# A nanobody against a Pleurocapsales DUF732 protein

## The starting interface

The target is a DUF732 domain-containing protein from Pleurocapsales, and the binder is a nanobody. The structures and binding outcomes here all come from computation, with no experimental measurement behind them.

Target sequence: MVLRKKATTIKQVVAGIFSLLYLGVGVNNEVLAVALQNPGEFSLILKSEEDLYINAAYNYLVKEGKLTEANLIKKTPDNQIKVGKAYCSMLSAGKTLNEVVDRYRYHIHEMKIGESREKELINLNDALLASAITYLCPEFNPSN

Starting binder: EVQLVESGGGLVQAGGSLRLSCVASGITIGDFWMAWYRQPPGNERDWVATIFTGMTFYADSVKGRFTVSRDNAKNTLYLQMNSLEPEDTATYYCWDFRYDIWGQGTLVTVSS

In silico complex, binder last:
Amino acid sequence: MVLRKKATTIKQVVAGIFSLLYLGVGVNNEVLAVALQNPGEFSLILKSEEDLYINAAYNYLVKEGKLTEANLIKKTPDNQIKVGKAYCSMLSAGKTLNEVVDRYRYHIHEMKIGESREKELINLNDALLASAITYLCPEFNPSN
Amino acid sequence: EVQLVESGGGLVQAGGSLRLSCVASGITIGDFWMAWYRQPPGNERDWVATIFTGMTFYADSVKGRFTVSRDNAKNTLYLQMNSLEPEDTATYYCWDFRYDIWGQGTLVTVSS
């Protein structure tokens, strides 16, 4: 039985597909079939940009074998969302991507916490910034 | 206007304690990235402690003696300094990552 709620959910599914295409995520017949069969479940898949941001940063770090960094995201996801939003705020205020990267690399280096720990924090912030300009503030992504 | 203002410095005997405060105005210090630095007389500025959301980091020379914390309701960053030593004598500065701003500093003098 199709009601106004179902029609609204279909509009959400279509908007979600356009967002995925805009962000460079491919939409194929399998994705479309899942979305049309499970409109409510597809809406959950396209939930907050914060969920996409967190999952993308986490999955990238796992894929790269950077499990210590990925665990930090898993343990404190709300804190890492605040980091992504702060990076977007800096870019909106006119900072370049290079200025943001240079600043966190400089500060992490100044902490003198050892090469291994320094690399972990750099890897974490590289992943968070890349995910932020993909899902939180895509207008600052130079690939667009 | 965005400002950081440190306070709580002073003269203290070795083994004593001090708590430094850094009050932010013109910004809300969220759970983002702030740090304490210090400049000993005649020397370069050295990193002391960082608070980064829910994580804290300390220079080896202060680890176990100093604690960085913040109170978002008071818009204030703190540095609790215990078991102070004469080599802790310095002007202490607070720094905010997002705005790249420094306070004016507060002098801590630890006497023998």

Numbering is sequential along each chain and follows no antibody scheme.

The binder lies across a mostly helical surface. Its F32, W33 and F97 cover a patch that includes target V83, Y87, M90 and Y104, while its Y37 and T50 hydrogen-bond to target H107. CDR2 extends toward target L72, N79 and L121. Each mutant is built on the running best, initially this design, and compared with it.

## CDR2 and CDR3

In F52R/T53D, both original residues rest against target V83, and T53 also touches target N79. Provided these changes are present, the binder's hold is predicted to loosen sharply. No reliable pose emerges. Placing charges beside a hydrophobic valine is plausibly costly, though either change could be responsible.

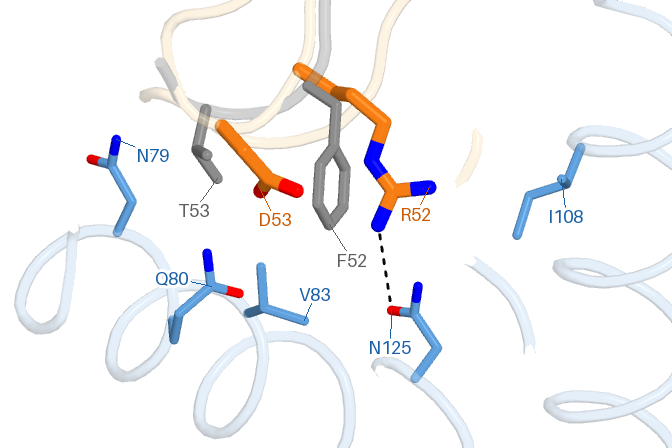
F52R and T53D near target N79, Q80 and V83, with old side chains gray, new ones orange and target residues blue. Each close-up shows one of several predicted models, with close polar atoms joined by dashes; some don't hold up in repeat predictions, and the text doesn't count them.

T53G/R98P removes the same threonine and an arginine that hydrogen-bonds to target S89, lies against M90 and bonds through its backbone to R103. The computed call is weaker binding than the running best. G53 makes a backbone hydrogen bond to target Q80, and P98 retains the target M90 and R103 contacts. Losing the S89 bond and the threonine's packing may explain the decline.

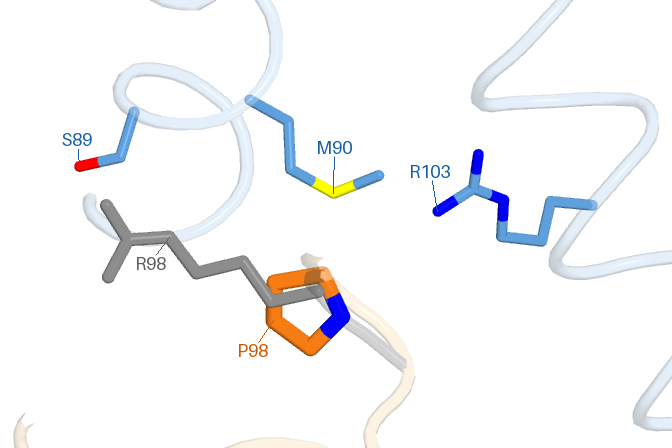
R98P beside target S89, M90 and R103.

T50F/R98T replaces that arginine along with T50, which bonds to target H107 and touches M111. Once the pair is introduced, the modelled interaction weakens greatly. The binder's placement becomes uncertain. Phenylalanine lacks the hydroxyl and may crowd H107, while the new threonine is probably too short to do the arginine's job.

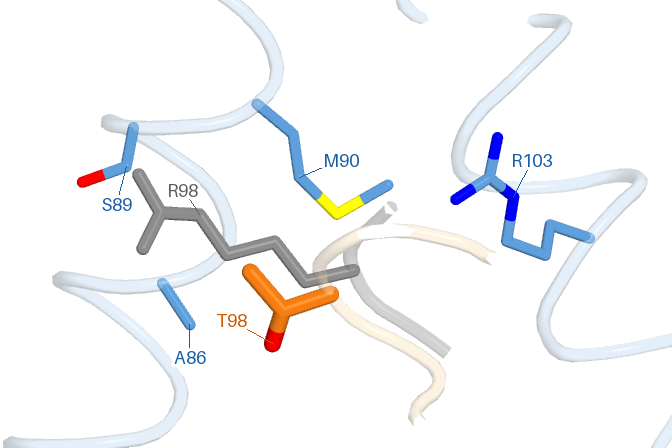
R98T with target A86, S89, M90 and R103.

F97W/R98Y/D100M rewrites much of CDR3. Besides R98, it replaces F97, nestled among target Y87, M90, R103 and Y104, and D100, which lies against target R103. If you make these changes, predicted binding goes far down. With no trustworthy pose, we can only suspect that the larger rings fit poorly or that R103 misses its acidic neighbor.

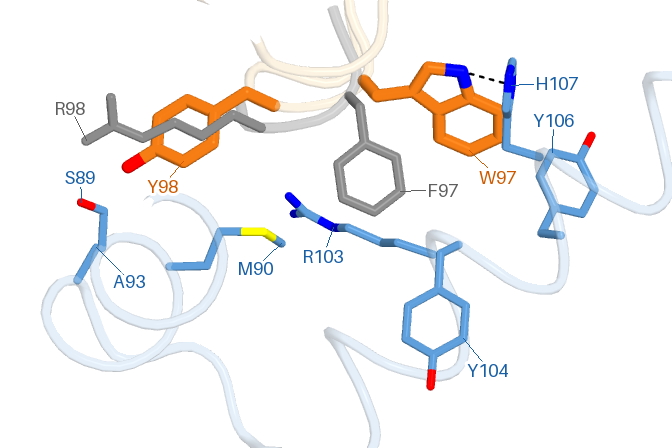
F97W and R98Y near target S89, M90, R103, Y104 and H107.

## The polar rim and nearby loop positions

D31G/T53N/R98E removes the salt bridge from D31 to target K82, replaces T53 beside target N79 and V83, and reverses the charge next to target S89. Compared with the running best, it is predicted to enhance affinity, and all three changes carry forward.

G31 makes no lasting contact, but N53 hydrogen-bonds to target Q80. E98 keeps the bonds to target S89 and R103 and rests on A86. Elsewhere, binder Y37 gains a bond to target E110, while contacts from W47 to target I113 and from M55 to target L72 disappear. The new hydrogen bonds may outweigh the losses, though no single change can take the credit. The K82 salt bridge appears dispensable.

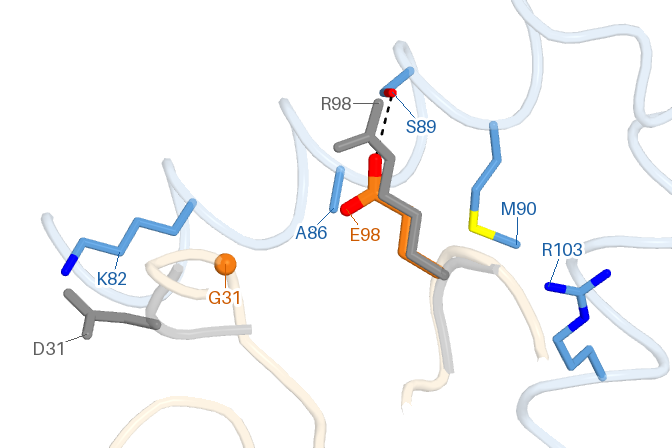
R98E and D31G with target K82, A86, S89, M90 and R103.

G54D/F57I/E98N alters a glycine that grazes target N79, a phenylalanine lying on target M111 and I113, and the glutamate bonded to target S89. The predicted verdict is greatly reduced binding. D54 forms a salt bridge with target K82, but I57 loses target I113 and N98 keeps only its backbone bond to target R103. Binder Y37 also leaves target E110. The shorter side chains probably give up more than the salt bridge returns.

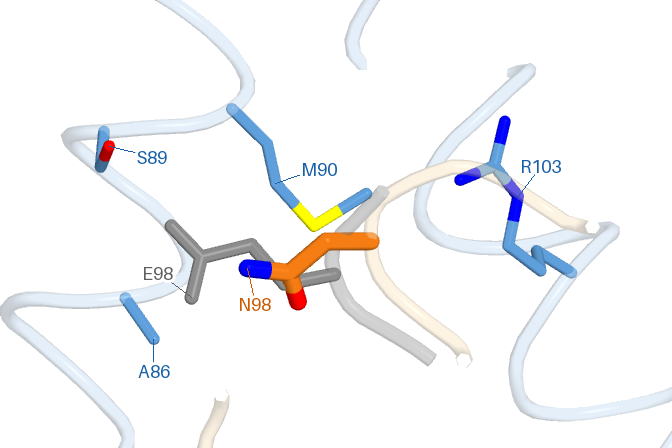
E98N beside target A86, S89, M90 and R103.

F52W/G54T/Y99W enlarges F52, now against target L121, along with G54 and Y99, which only brush target N79 and target S89 and R103, respectively. With these present, the hold is expected to loosen considerably. W52 reaches target I108, L121 and N125, while T54 and W99 remain peripheral. Binder N53 loses its bond to target Q80, suggesting that extra bulk displaces CDR2.

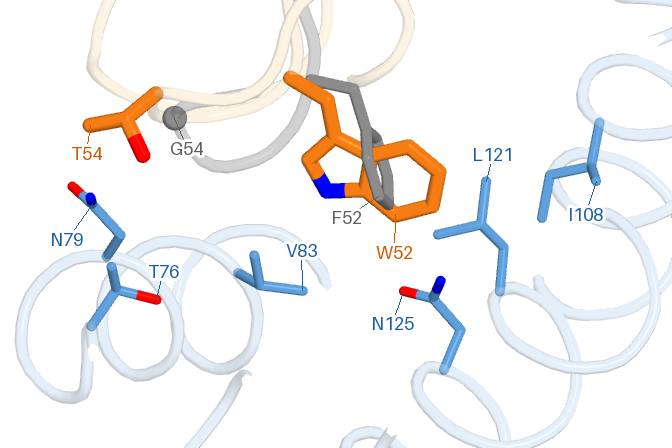
F52W and G54T near target T76, N79, V83, I108, L121 and N125.

N53L/Y99E replaces the asparagine bonded to target Q80 and the lightly engaged tyrosine. Here the modelled call is weaker binding. L53 sits against target N79, Q80 and V83, with a backbone bond to N79, and E99 merely skims target R103. The Q80 bond is gone, as is binder Y37's hold on target E110. Added packing apparently fails to replace those polar contacts.

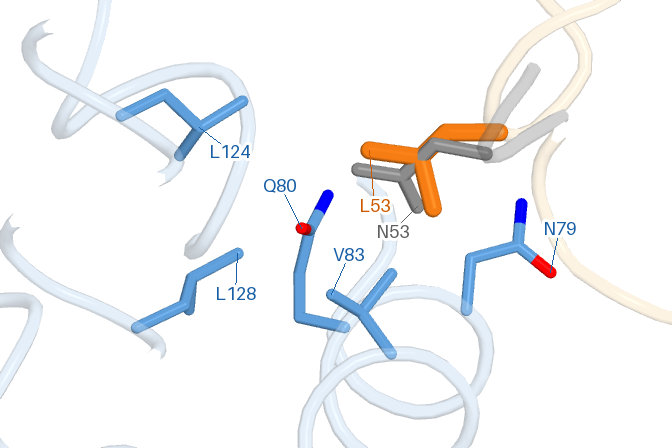
N53L with target N79, Q80 and V83.

G31H/E98K puts a side chain where glycine has no stable contact, and replaces the glutamate that meets target A86, S89 and R103. Once both are introduced, the predicted interaction strengthens. This mutant becomes the running best, retaining N53.

H31 hydrogen-bonds to target N79 and leans on N79 and K82. K98 bonds to target S89 and lies along M90. Binder W33 gains a bond to target Y87 and F32 reaches target M90, although F97 loses contact with Y87. Better coverage of this helix may explain the gain. Since both glutamate and lysine appear in improved designs, reach toward S89 may matter more at position 98 than charge.

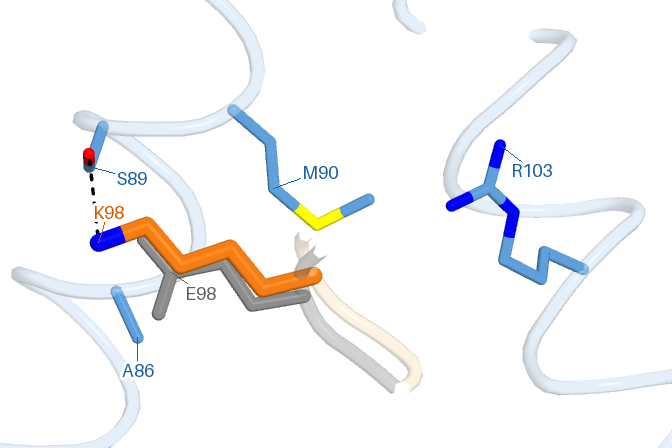
E98K beside target A86, S89, M90 and R103.

## The aromatic center and its neighbors

W33F/T50I/N53H replaces W33, which bonds to target Y87 and covers Y104, H107 and I108, together with the residues bonded to target H107 and Q80. If you make these changes, computed binding drops steeply. No dependable pose is found. Neither phenylalanine nor isoleucine has a side-chain hydrogen-bonding group, a likely part of the problem.

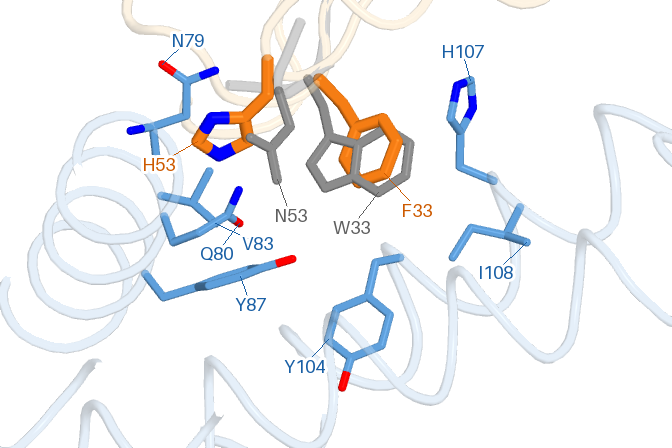
W33F and N53H laid onto the earlier design's pose, near target N79, Q80, Y87, Y104 and H107.

F32W/W95N/F97M alters three aromatics: F32 on target V83, A86, Y87 and M90; W95 on target H107; and F97 on target M90, R103 and Y104. Compared with the running best, it is predicted to reduce affinity severely. The pose is unresolved, but enlarging one ring while removing two others could spoil a close fit.

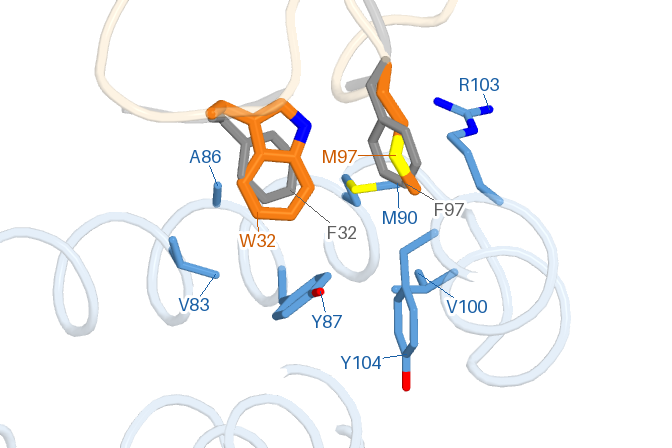
F32W and F97M among target V83, A86, Y87, M90, R103 and Y104.

F32I/D100R replaces that same F32 and the aspartate that now forms a salt bridge with target R103. The computed verdict is much poorer binding. There is no credible pose to inspect. Arginine could repel R103, and branched isoleucine may cover the helix less well than a flat ring.

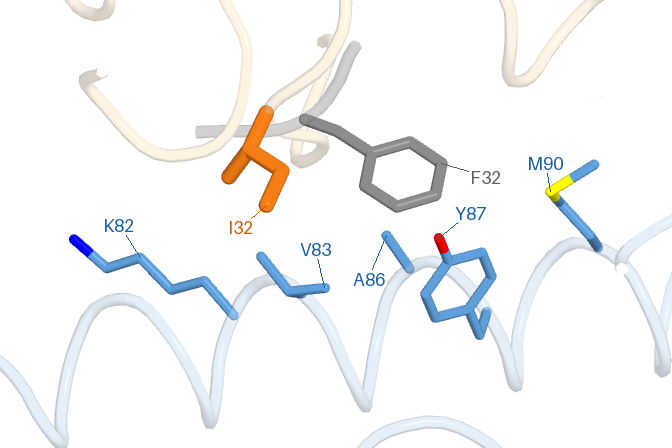
F32I laid onto the earlier design's pose, beside target K82, V83, A86, Y87 and M90.

T50S/F97L trims the threonine at target H107 and M111 and the ring at target M90, R103 and Y104. Provided both are present, the hold is expected to loosen. S50 keeps the H107 bond but loses M111, while L97 preserves the old contacts and adds target H107. Binder W33 shifts from target Y87 and Y104 toward M111, so the smaller residues may support it less well.

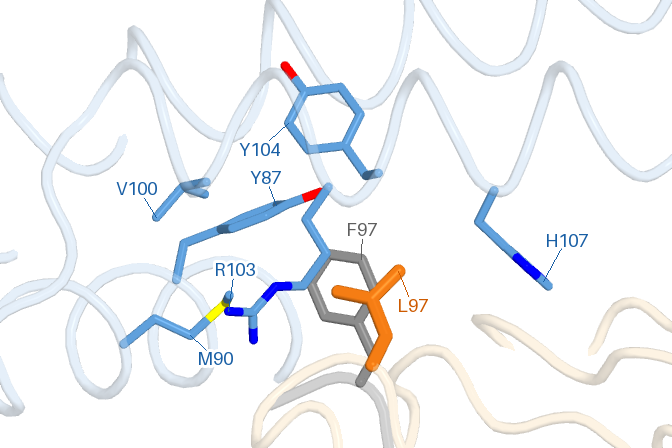
F97L with target Y87, M90, R103, Y104 and H107.

N53L/G54L/F97L combines the same change at F97 with replacement of N53, at target Q80 and V83, and of G54, which has no consistent contact. The predicted call is far weaker binding. L53 packs without bonding to target Q80, L54 hardly engages, and L97 keeps the ring's partners. Binder K98 loses its bond to target S89, and W33 again leaves target Y104. That recurring loss hints at a role for the F97 ring, although F97L is never tested alone.

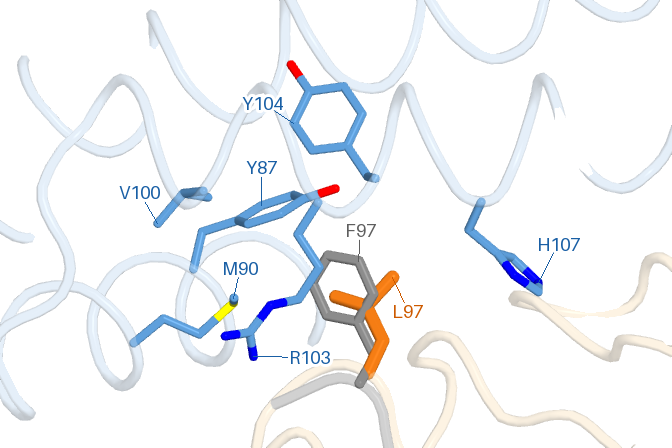
F97L among target M90, V100, R103 and Y104.

F32I/W33N/D100E replaces the neighboring rings around target Y87 and lengthens the acid paired with target R103. Once these are introduced, the modelled interaction weakens drastically. The binder has no well-defined placement. Glutamate preserves the charge, so lost aromatic surface is the likelier cause.

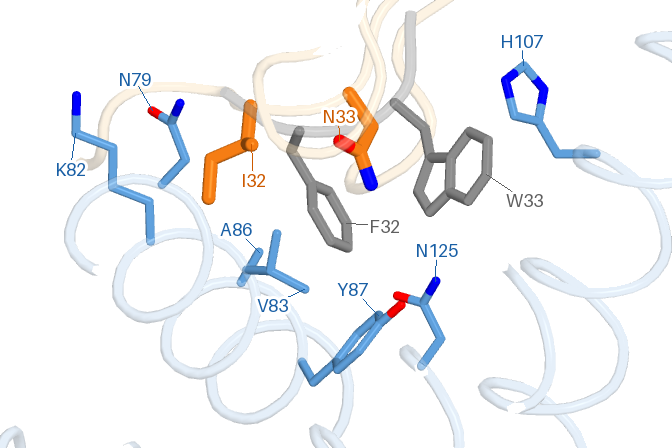
F32I and W33N near target V83, A86, Y87 and H107.

N53W/M55Q replaces the asparagine at target Q80 and V83 and a methionine touching target L72 and L121. If you make this pair, expected binding falls a long way. The pose cannot be trusted. Tryptophan may be too bulky here, and polar glutamine is a poor chemical match for leucines.

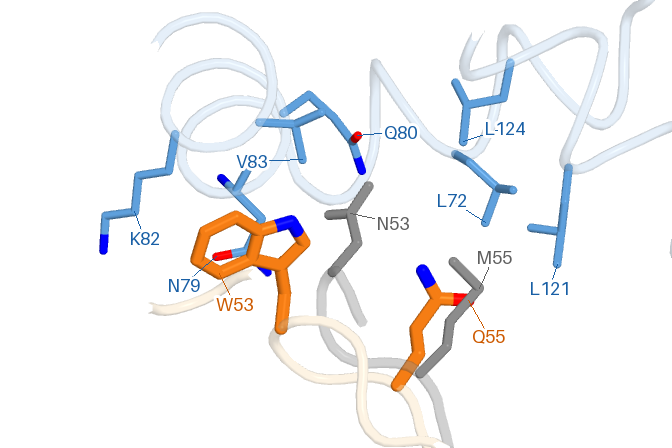
N53W and M55Q with target L72, Q80, V83 and L121.

## What the target wants

The best design overall is D31H/T53N/R98K relative to the start. It is predicted to bind far better, with a confidently modelled interface.

Final binder: EVQLVESGGGLVQAGGSLRLSCVASGITIGHFWMAWYRQPPGNERDWVATIFNGMTFYADSVKGRFTVSRDNAKNTLYLQMNSLEPEDTATYYCWDFKYDIWGQGTLVTVSS

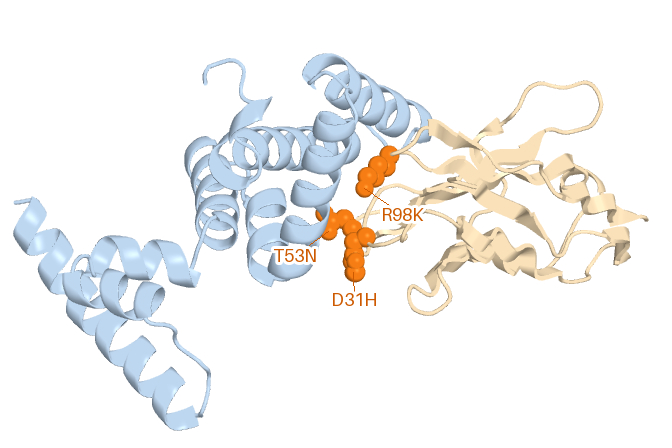
The final complex, with the target pale blue, the binder pale orange and side chains that differ from the start as orange spheres.

The predictions favor keeping the binder's aromatic center: F32 over target V83 to M90, W33 at target Y87 and Y104, W95 at target H107, and F97 beside target M90 and R103. Binder Y37 and T50 supply hydroxyls for target H107, with Y37 also reaching E110. Hydrophobic W47, F52, M55 and F57 suit the flank that includes target L72, V83, M111 and L121.

At the rim, the predictions favor well-placed polar groups: H31 for target N79, N53 for target Q80, a long hydrogen-bonding side chain at 98 for target S89, and acidic D100 for target R103. They disfavor reshaping the central rings, crowding positions 52 to 54, shortening residue 98, and trading hydrogen bonds for hydrophobic bulk. Because every mutant combines changes, these preferences for individual positions remain inferences.